Student: The target is ribosomal protein L27 from Monodopsidaceae, or possibly one domain of it: MGIIKPGKVVVVLAGRYAGKKAVVVKALDEGSVDKRFPHAIVCGIDVAPRKVTRSMNKKTIKRKSKVKPFVKAINYTHILPTRYVVDIDLKKAEEPTDDRKALKRAIRKTLEERYLDQASIAAKSERKSQGTAYFYKKLRF

The starting design is a 65-residue minibinder: SLLERIKRRGYRIMRRIFEKSLKRELKRFKRDKKKGKYKGMSVKDFLEYKERKFEEMMEDTMRED

The two are predicted to dock like this:
């Protein structure tokens, strides 16, 4: 199904992370050996980074840009695809790993670096730039 | 269509999530209002604001490009 594909931003609909935003890393339309139903591997944001400005010192920027990520396999019925896409390299989450803590640390670093890079070049008005801004923004309603 | 069914299901689930969150936020709003915050904003005003924000968020999320 074309609407659930790598790079797509989705909203999680059930479980611990209900209401949180995530990015599809791998789409498994036919399921896998362990999960015989359509599902996606997603990397999401449990706790979003805070706003950073050019006037902040490096210590404050590092503190405010912290991200608490999650990596999870989620049934297609429990994700809501959005119109947004991002260009964030999260391939390391595609495959199973024995060291989930190391994966989560690596994903956190990737997400934090991308957040800071986005903030420094936010003047661009391309679709991926808009998707990145959307992804890091907590869903508010 | 399949997409429309996914969107309708997503909307229903998101509304349930919103309503759960709204219950907690309303309690907080009432408590803060007793403390003198939000002068000039009624409970009705708060609820209308939250409903508008939810609908705006869902429209943005589910809109086709």
């Amino acid at each position: 199904m074309g609407i659930i594909k790598p790079g797509k931003v989705v909203v999680v609909l059930a479980g611990r992370y209900a209401g949180k935003k995530a990015v599809v890393v791998k789409a498994l339309d036919e399921g896998s050996v362990d999960k015989r139903f359509p599902h996606a591997i997603v990397c999401g944001i449990d706790v979003a980074p805070r706003k950073v400005t050019r006037s902040m010192n490096k210590k404050t920027i590092k503190r405010k840009s912290k991200v608490k990520p999650f990596v999870k396999a989620i049934n297609y019925t429990h994700i809501l695809p959005t119109r947004y896409v991002v260009d964030i390299d999260l391939k390391k989450a595609e495959e199973p790993t024995d060291d989930r803590k190391a994966l989560k640390r690596a994903i956190r670093k990737t997400l934090e670096e991308r957040y800071l890079d986005q903030a420094s070049i936010a003047a661009k008005s391309e679709r991926k730039s808009q998707g990145t801004a959307y992804f890091y923004k907590k869903l508010r309603f | 269509s399949l997409l429309e069914r996914i969107k309708r299901r997503g909307y229903r689930i998101m509304r349930r999530i919103f309503e759960k969150s709204l219950k907690r936020e309303l309690k907080r709003f009432k408590r803060d209002k007793k403390k003198g915050k939000y002068k000039g904003m009624s409970v009705k005003d708060f609820l209308e604001y939250k409903e508008r924000k939810f609908e705006e968020m869902m429209e943005d999320t589910m809109r086709e490009d």

Where do they meet?

Tutor: The binder's two helices and tail lie against a largely hydrophobic stretch of the target that includes Leu13, Leu80, Pro81, Leu139 and the terminal Phe141, with the more polar Arg83 and Tyr84 alongside. All structures and outcomes here are computed predictions, untested by experiment. Each mutant is made from the reference, the best design so far, and compared with it.

Student: Say we put Ile17 to Asn and Asp60 to Trp into the binder. Gain, loss or no real change?

Tutor: A large predicted loss. Ile17, in the first helix, grazes the target's Leu13, Ala18, Gly19 and Phe141. Asp60, in the second, forms a salt bridge with the target's Arg83 and a hydrogen bond with Tyr84. The mutant has no reliable pose, so we can only infer that a polar group at 17, an uncharged ring at 60, or both fit badly.

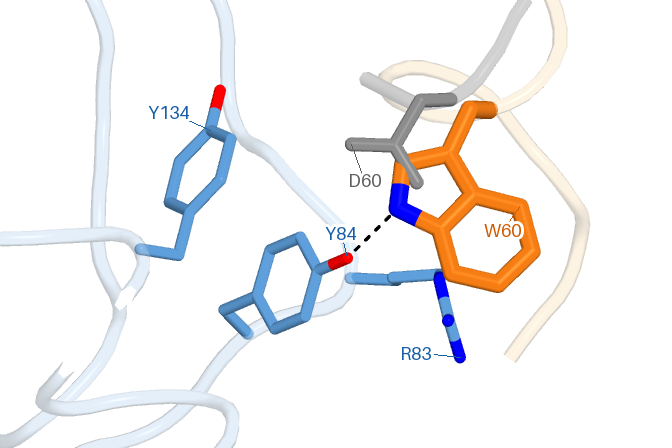
Asp60 to Trp near the target's Arg83, Tyr84 and Tyr134, with the old side chain gray, the new one orange and target residues blue. Throughout, dashed lines are the polar contacts of just the one model drawn; the text goes by what most predictions agree on, which may be fewer bonds.

Student: What is the expected outcome of Met58 to Phe with Asp60 to Trp?

Tutor: Binding is predicted to diminish. Phe58, in the second helix, only brushes the target's Leu80, as methionine does. Trp60 rests against Arg83 but gives up the salt bridge and hydrogen bonds, a plausible cause. Contacts also shift elsewhere, with the binder's Met14 leaving the target's Leu13.

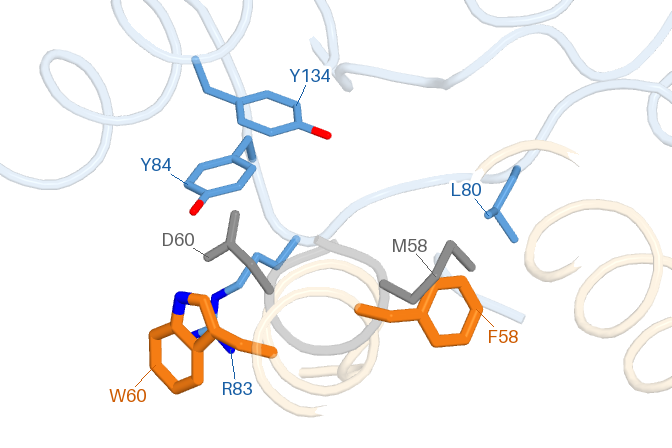
Asp60 to Trp and Met58 to Phe, with the target's Leu80, Arg83, Tyr84 and Tyr134.

Student: Verdict on Leu2 to Val with Thr61 to Met?

Tutor: Predicted to be beneficial, and this becomes the reference. Position 2, at the start of the first helix, hardly meets the target's Met1 either way. Met61, late in the second, loses threonine's hydrogen bond to the target's Tyr134, but keeps the Thr82 contact and backbone bond to Arg83, and reaches Val11. That added hydrophobic contact is the likelier explanation, though neither mutation appears alone.

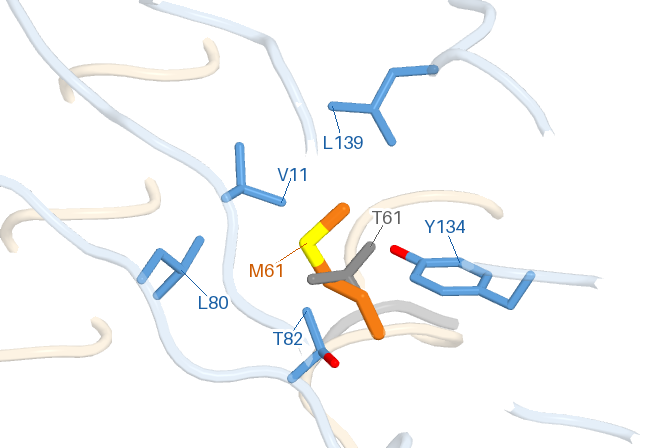
Thr61 to Met among the target's Val11, Leu80, Thr82, Tyr134 and Leu139.

Student: Is binding gained or reduced with Arg9 to Thr and Arg63 to Glu?

Tutor: Reduced, by prediction. In the tail, Glu63 replaces a like-charge pairing with the target's Arg83 by a salt bridge, which looks attractive. But in the first helix, Thr9 loses arginine's hydrogen bond to the backbone of the target's Thr77, and the binder's Ile6 slips off Pro81. Those losses may outweigh the new bridge.

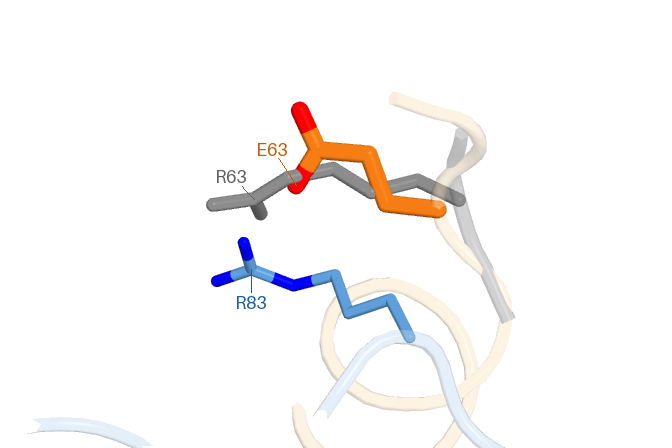
Arg63 to Glu beside the target's Arg83.

Student: Say whether Val2 to Leu with Asp60 to Glu raises binding.

Tutor: It doesn't; predicted binding falls. Leu2 has no lasting target contact. Glu60 keeps hydrogen bonds to the target's Arg83 and Tyr84, but loses the salt bridge and no longer nestles against Tyr84. The charge is unchanged, so the extra carbon may misplace the carboxylate.

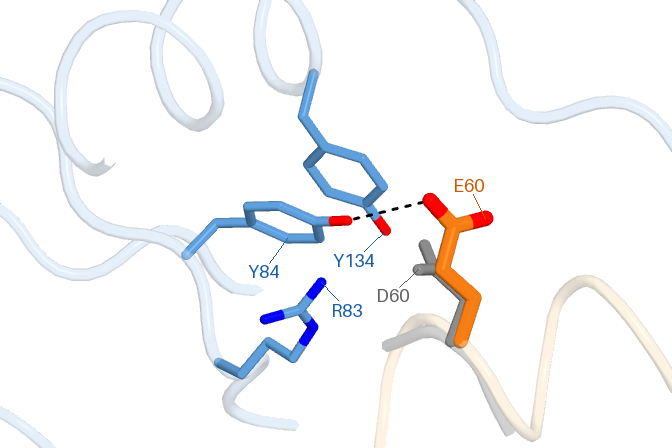
Asp60 to Glu with the target's Arg83, Tyr84 and Tyr134.

Student: Suppose we introduce Arg9 to Met and Arg63 to His. Gain, loss or little change?

Tutor: A predicted loss. Met9 is long, but its side chain cannot donate a hydrogen bond to the target's Thr77. His63 stays against Arg83 without the like charge, while the binder's Asp65 packs less closely there. Again, relieving the repulsion doesn't appear to make up for losing Arg9.

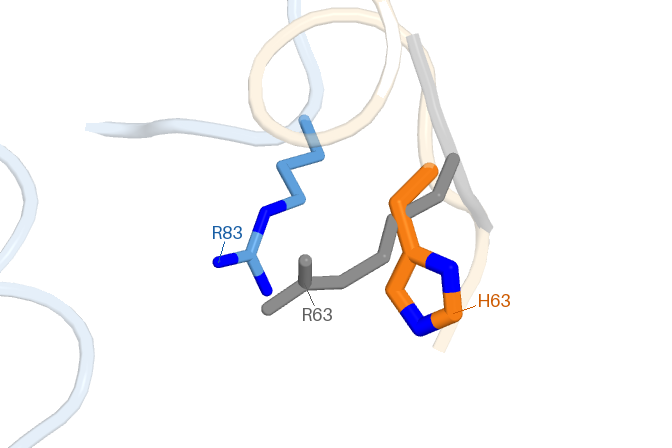
Arg63 to His beside the target's Arg83.

Student: What should we expect from Ile13 to Asp with Arg63 to His?

Tutor: Predicted binding is about the same, so the reference stays. Asp13, in the first helix, still lies against the target's Leu13. The binder's Ile17 gains contact with Ala18 and Gly19, and its Ser21 with Phe141, perhaps offsetting any cost of the charge. Since His63 is tolerated here, Met9 looks the likelier problem in the previous mutant.

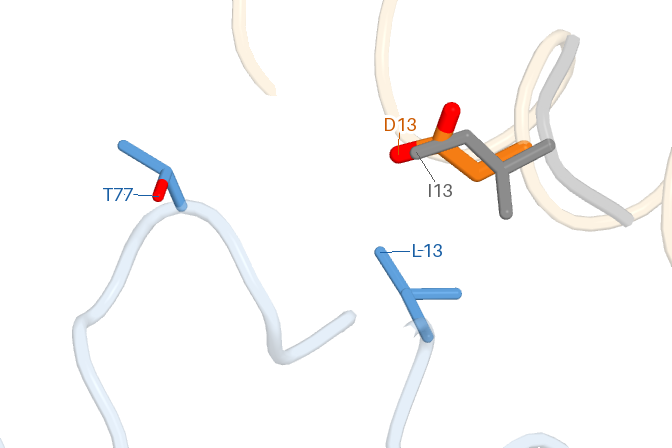
Ile13 to Asp near the target's Leu13 and Thr77.

Student: Your verdict on Met14 to Tyr with Met61 to Val?

Tutor: Strongly detrimental in the prediction. In the reference, Met14 in the first helix touches the target's Val11, Leu13 and Phe141, and Met61 also reaches Val11. No dependable pose emerges for the mutant. Tyrosine may be too bulky and valine too short, but their effects can't be separated.

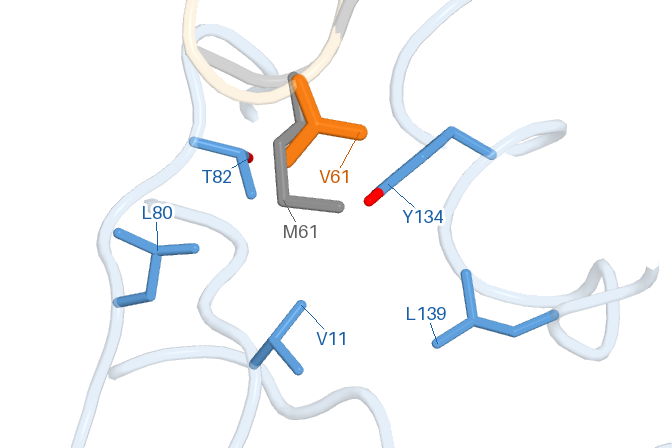
Met61 to Val with the target's Val11, Leu80, Thr82, Tyr134 and Leu139.

Student: Do Phe54 to His and Met58 to Arg gain or reduce binding?

Tutor: They sharply reduce predicted binding. Both are in the second helix, where Phe54 lies against the target's Phe141 and Met58 skims Leu80. Neither replacement holds a contact, and the binder's Ile6 leaves Pro81. Polar side chains seem poorly matched to this greasy surface.

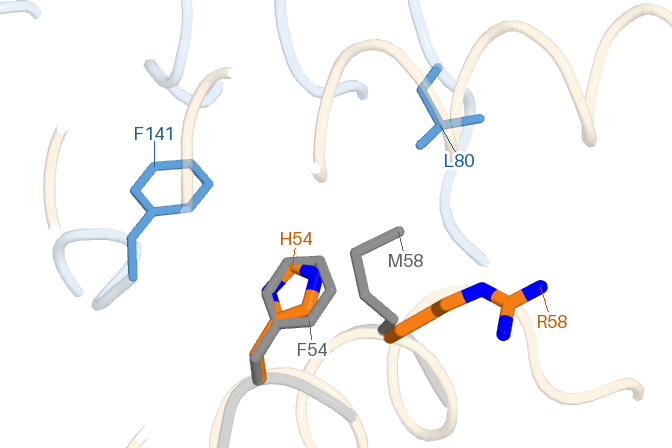
Phe54 to His and Met58 to Arg, with the target's Leu80 and Phe141.

Student: Does Leu3 to Phe with Arg9 to Leu raise binding?

Tutor: No, it is expected to lower it. Phe3, early in the first helix, meets the target's Ile3 just as leucine does. Leu9 only grazes Thr77, and the binder's Ile6 loses Pro81. Threonine, methionine and leucine at 9 all forfeit the hydrogen bond, and all appear in poorer mutants.

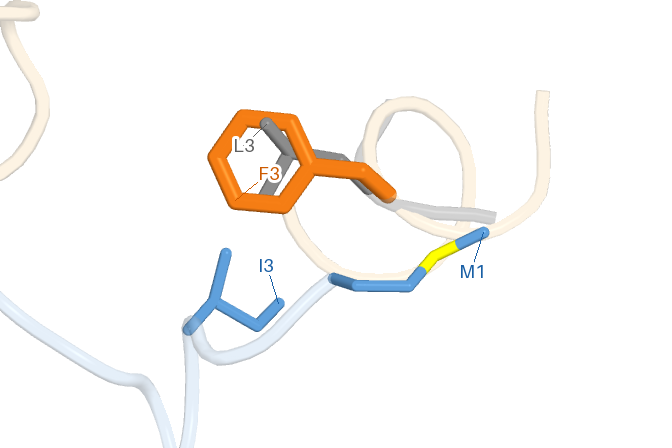
Leu3 to Phe near the target's Met1 and Ile3.

Student: Say we make Met61 to Phe and Asp65 to Trp. Gain, loss or neither?

Tutor: A heavy predicted loss. Phe61 touches the target's Leu80 and Thr82, but loses Val11 and the backbone bond to Arg83. At the tail's tip, Asp65 has salt bridges to the target's Arg83 and Arg127, whereas Trp65 lies on Ile3, Leu80 and Pro81. The binder's Asp60 also loses its backbone bond. New hydrophobic contacts apparently can't replace the network around Arg83.

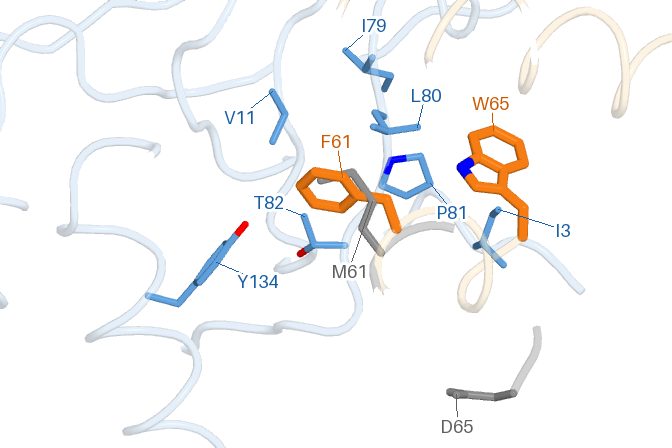
Met61 to Phe and Asp65 to Trp, with the old binder laid onto the new pose, near the target's Ile3, Val11, Leu80, Pro81 and Thr82.

Student: What is the likely outcome of Asp60 to Glu with Asp65 to Gln?

Tutor: Binding is predicted to weaken. This time Glu60 keeps the salt bridge to the target's Arg83, but again loses the close fit against Tyr84. Neutral Gln65 gives up the bridges to Arg83 and Arg127. Both fit and charge could contribute.

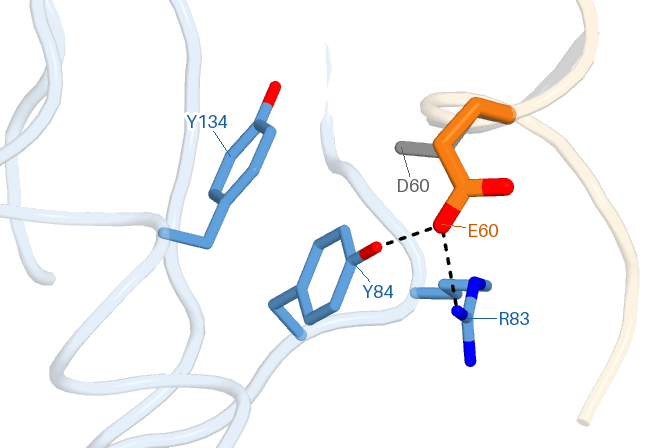
Asp60 to Glu beside the target's Arg83, Tyr84 and Tyr134.

Student: Verdict on Ile6 to Met with Glu25 to Asp?

Tutor: Beneficial, as modelled, so both carry into the new reference. They are in the first helix. Met6 keeps the target's Pro81 and trades Met1 for Ile4, while the binder's Val2 settles onto Ile3. Asp25 just reaches Phe141, where glutamate has no stable contact. Flexible methionine may fit better, but the credit can't be divided.

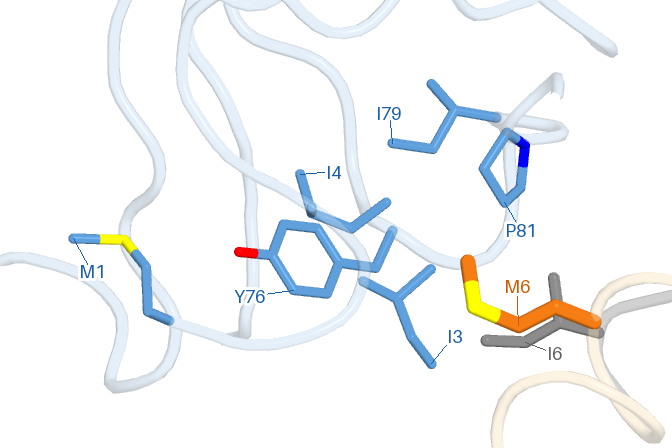
Ile6 to Met among the target's Met1, Ile3, Ile4, Tyr76, Ile79 and Pro81.

Student: Is binding gained or reduced with Met14 to Ser and Met58 to Lys?

Tutor: Greatly reduced, the prediction says. Little Ser14 keeps the target's Phe141 but loses Val11 and Leu13, and Lys58 leaves Leu80 to brush Phe141. The pose shifts: the binder's Arg9 gains contacts, but its Val2 and Leu3 leave Ile3, and Met57 leaves Leu139. Removing hydrophobic bulk here plausibly unseats the helices.

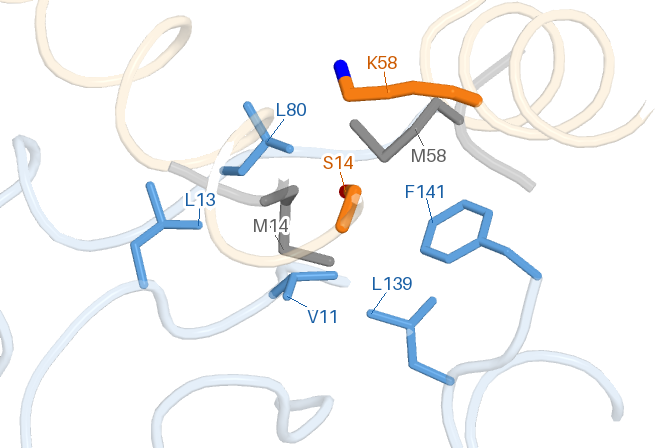
Met14 to Ser and Met58 to Lys, with the target's Val11, Leu13, Leu80, Leu139 and Phe141.

Student: Tell me whether Met57 to Phe with Arg63 to Lys raises binding.

Tutor: It doesn't; predicted binding drops steeply. Lys63 behaves much like arginine beside the target's Arg83. In the second helix, Met57 spans the target's Leu139 and Phe141, but Phe57 keeps only Phe141. The binder's Ile17 also loses Phe141, and Met61 loses Leu139. The rigid ring is the likelier culprit, perhaps by crowding its neighbors.

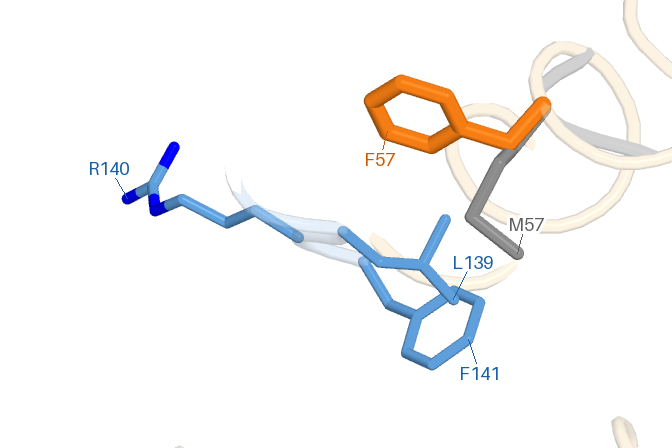
Met57 to Phe with the target's Leu139, Arg140 and Phe141.

Student: Suppose we engineer in Ile17 to Met and Lys53 to Arg. Gain, loss or no real change?

Tutor: A predicted gain, and this is now the reference. Met17 keeps the target's Phe141 and adds Ala18. Arg53, in the second helix, lightly meets Arg140 and Phe141, where lysine holds no contact. The binder's Met61 loses Leu139, but the longer reach of either new side chain may more than compensate.

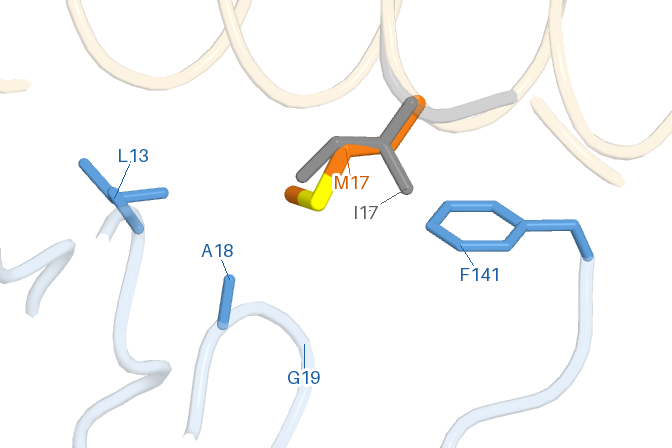
Ile17 to Met near the target's Leu13, Ala18, Gly19 and Phe141.

Student: What outcome is expected for Met14 to Ala with Met61 to Glu?

Tutor: Predicted binding is much weaker. Ala14 only skims the target's Leu80 and Phe141. Glu61 keeps the backbone bond to Arg83 and hydrogen-bonds to Tyr134, but abandons Val11 and Thr82. The binder's Asp60 loses its salt bridge and its bond to Tyr84. Neither position now covers Val11, and a polar bond seems poor compensation.

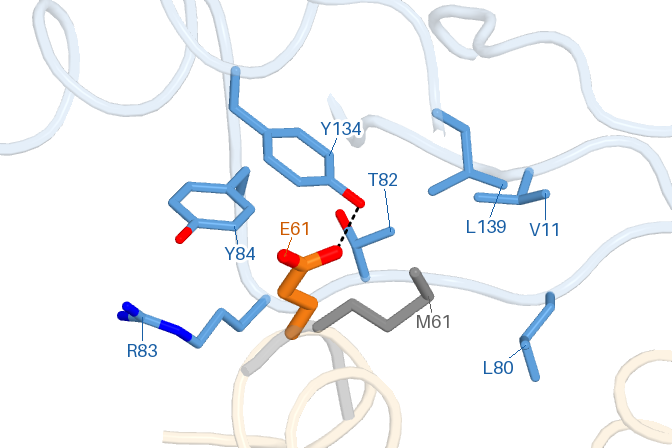
Met61 to Glu with the target's Val11, Thr82, Arg83, Tyr84 and Tyr134.

Student: And the verdict on Ile13 to Leu with Arg63 to Pro?

Tutor: Neutral in the prediction, so neither is kept. The binder's new leucine touches the target's Leu13 as isoleucine does. Pro63 moves from the target's Arg83 to Pro81 and Thr82. The binder's Glu59 and Met62 gain backbone bonds to Arg83, while Asp60 and Asp65 lose their salt bridges. These changes may roughly cancel.

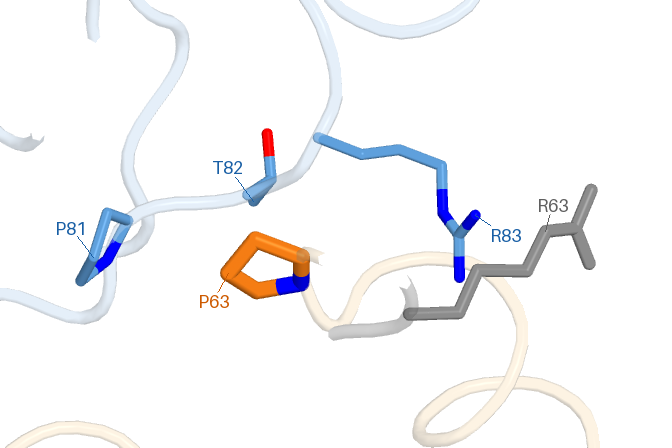
Arg63 to Pro beside the target's Pro81, Thr82 and Arg83.

Student: Which design is best overall?

Tutor: The one carrying Leu2 to Val, Ile6 to Met, Ile17 to Met, Glu25 to Asp, Lys53 to Arg and Thr61 to Met. Its modelled interface is confident, and it is predicted to bind far better than the start: SVLERMKRRGYRIMRRMFEKSLKRDLKRFKRDKKKGKYKGMSVKDFLEYKERRFEEMMEDMMRED

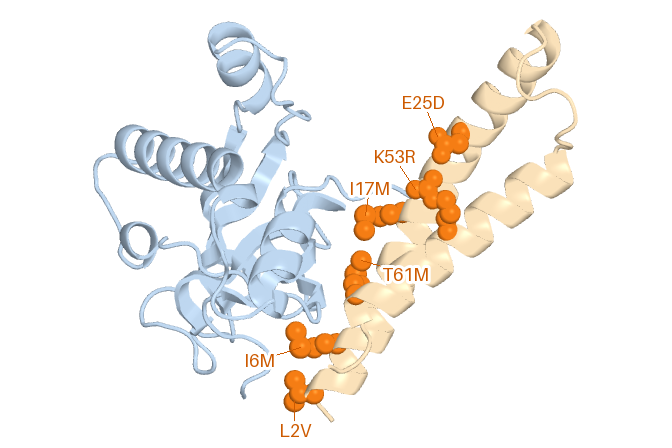
The final complex, with the target pale blue, the binder pale orange and side chains that differ from the start as orange spheres.

Student: So what does this target want from a binder?

Tutor: The predictions favor flexible hydrophobic side chains bordered by well-placed polar ones, though paired mutations make individual roles inferences. The binder's Met14, Met17, Phe18, Phe54 and Met57 surround the target's Phe141. Met14 and Met61 cover Val11, and Met6 lies against Tyr76 and Pro81.

On the polar side, they favor the binder's Arg9 for the backbone of the target's Thr77, a short acidic Asp60 for Arg83 and Tyr84, and Asp65 near Arg83. Binder positions 13 and 63 look more forgiving.

They argue against shrinking Met14, putting aromatic rings at 14, 57, 60, 61 or 65, and placing polar or charged side chains at 17, 54 or 58. A new salt bridge or hydrogen bond is not predicted to help when the contacts around it are given up.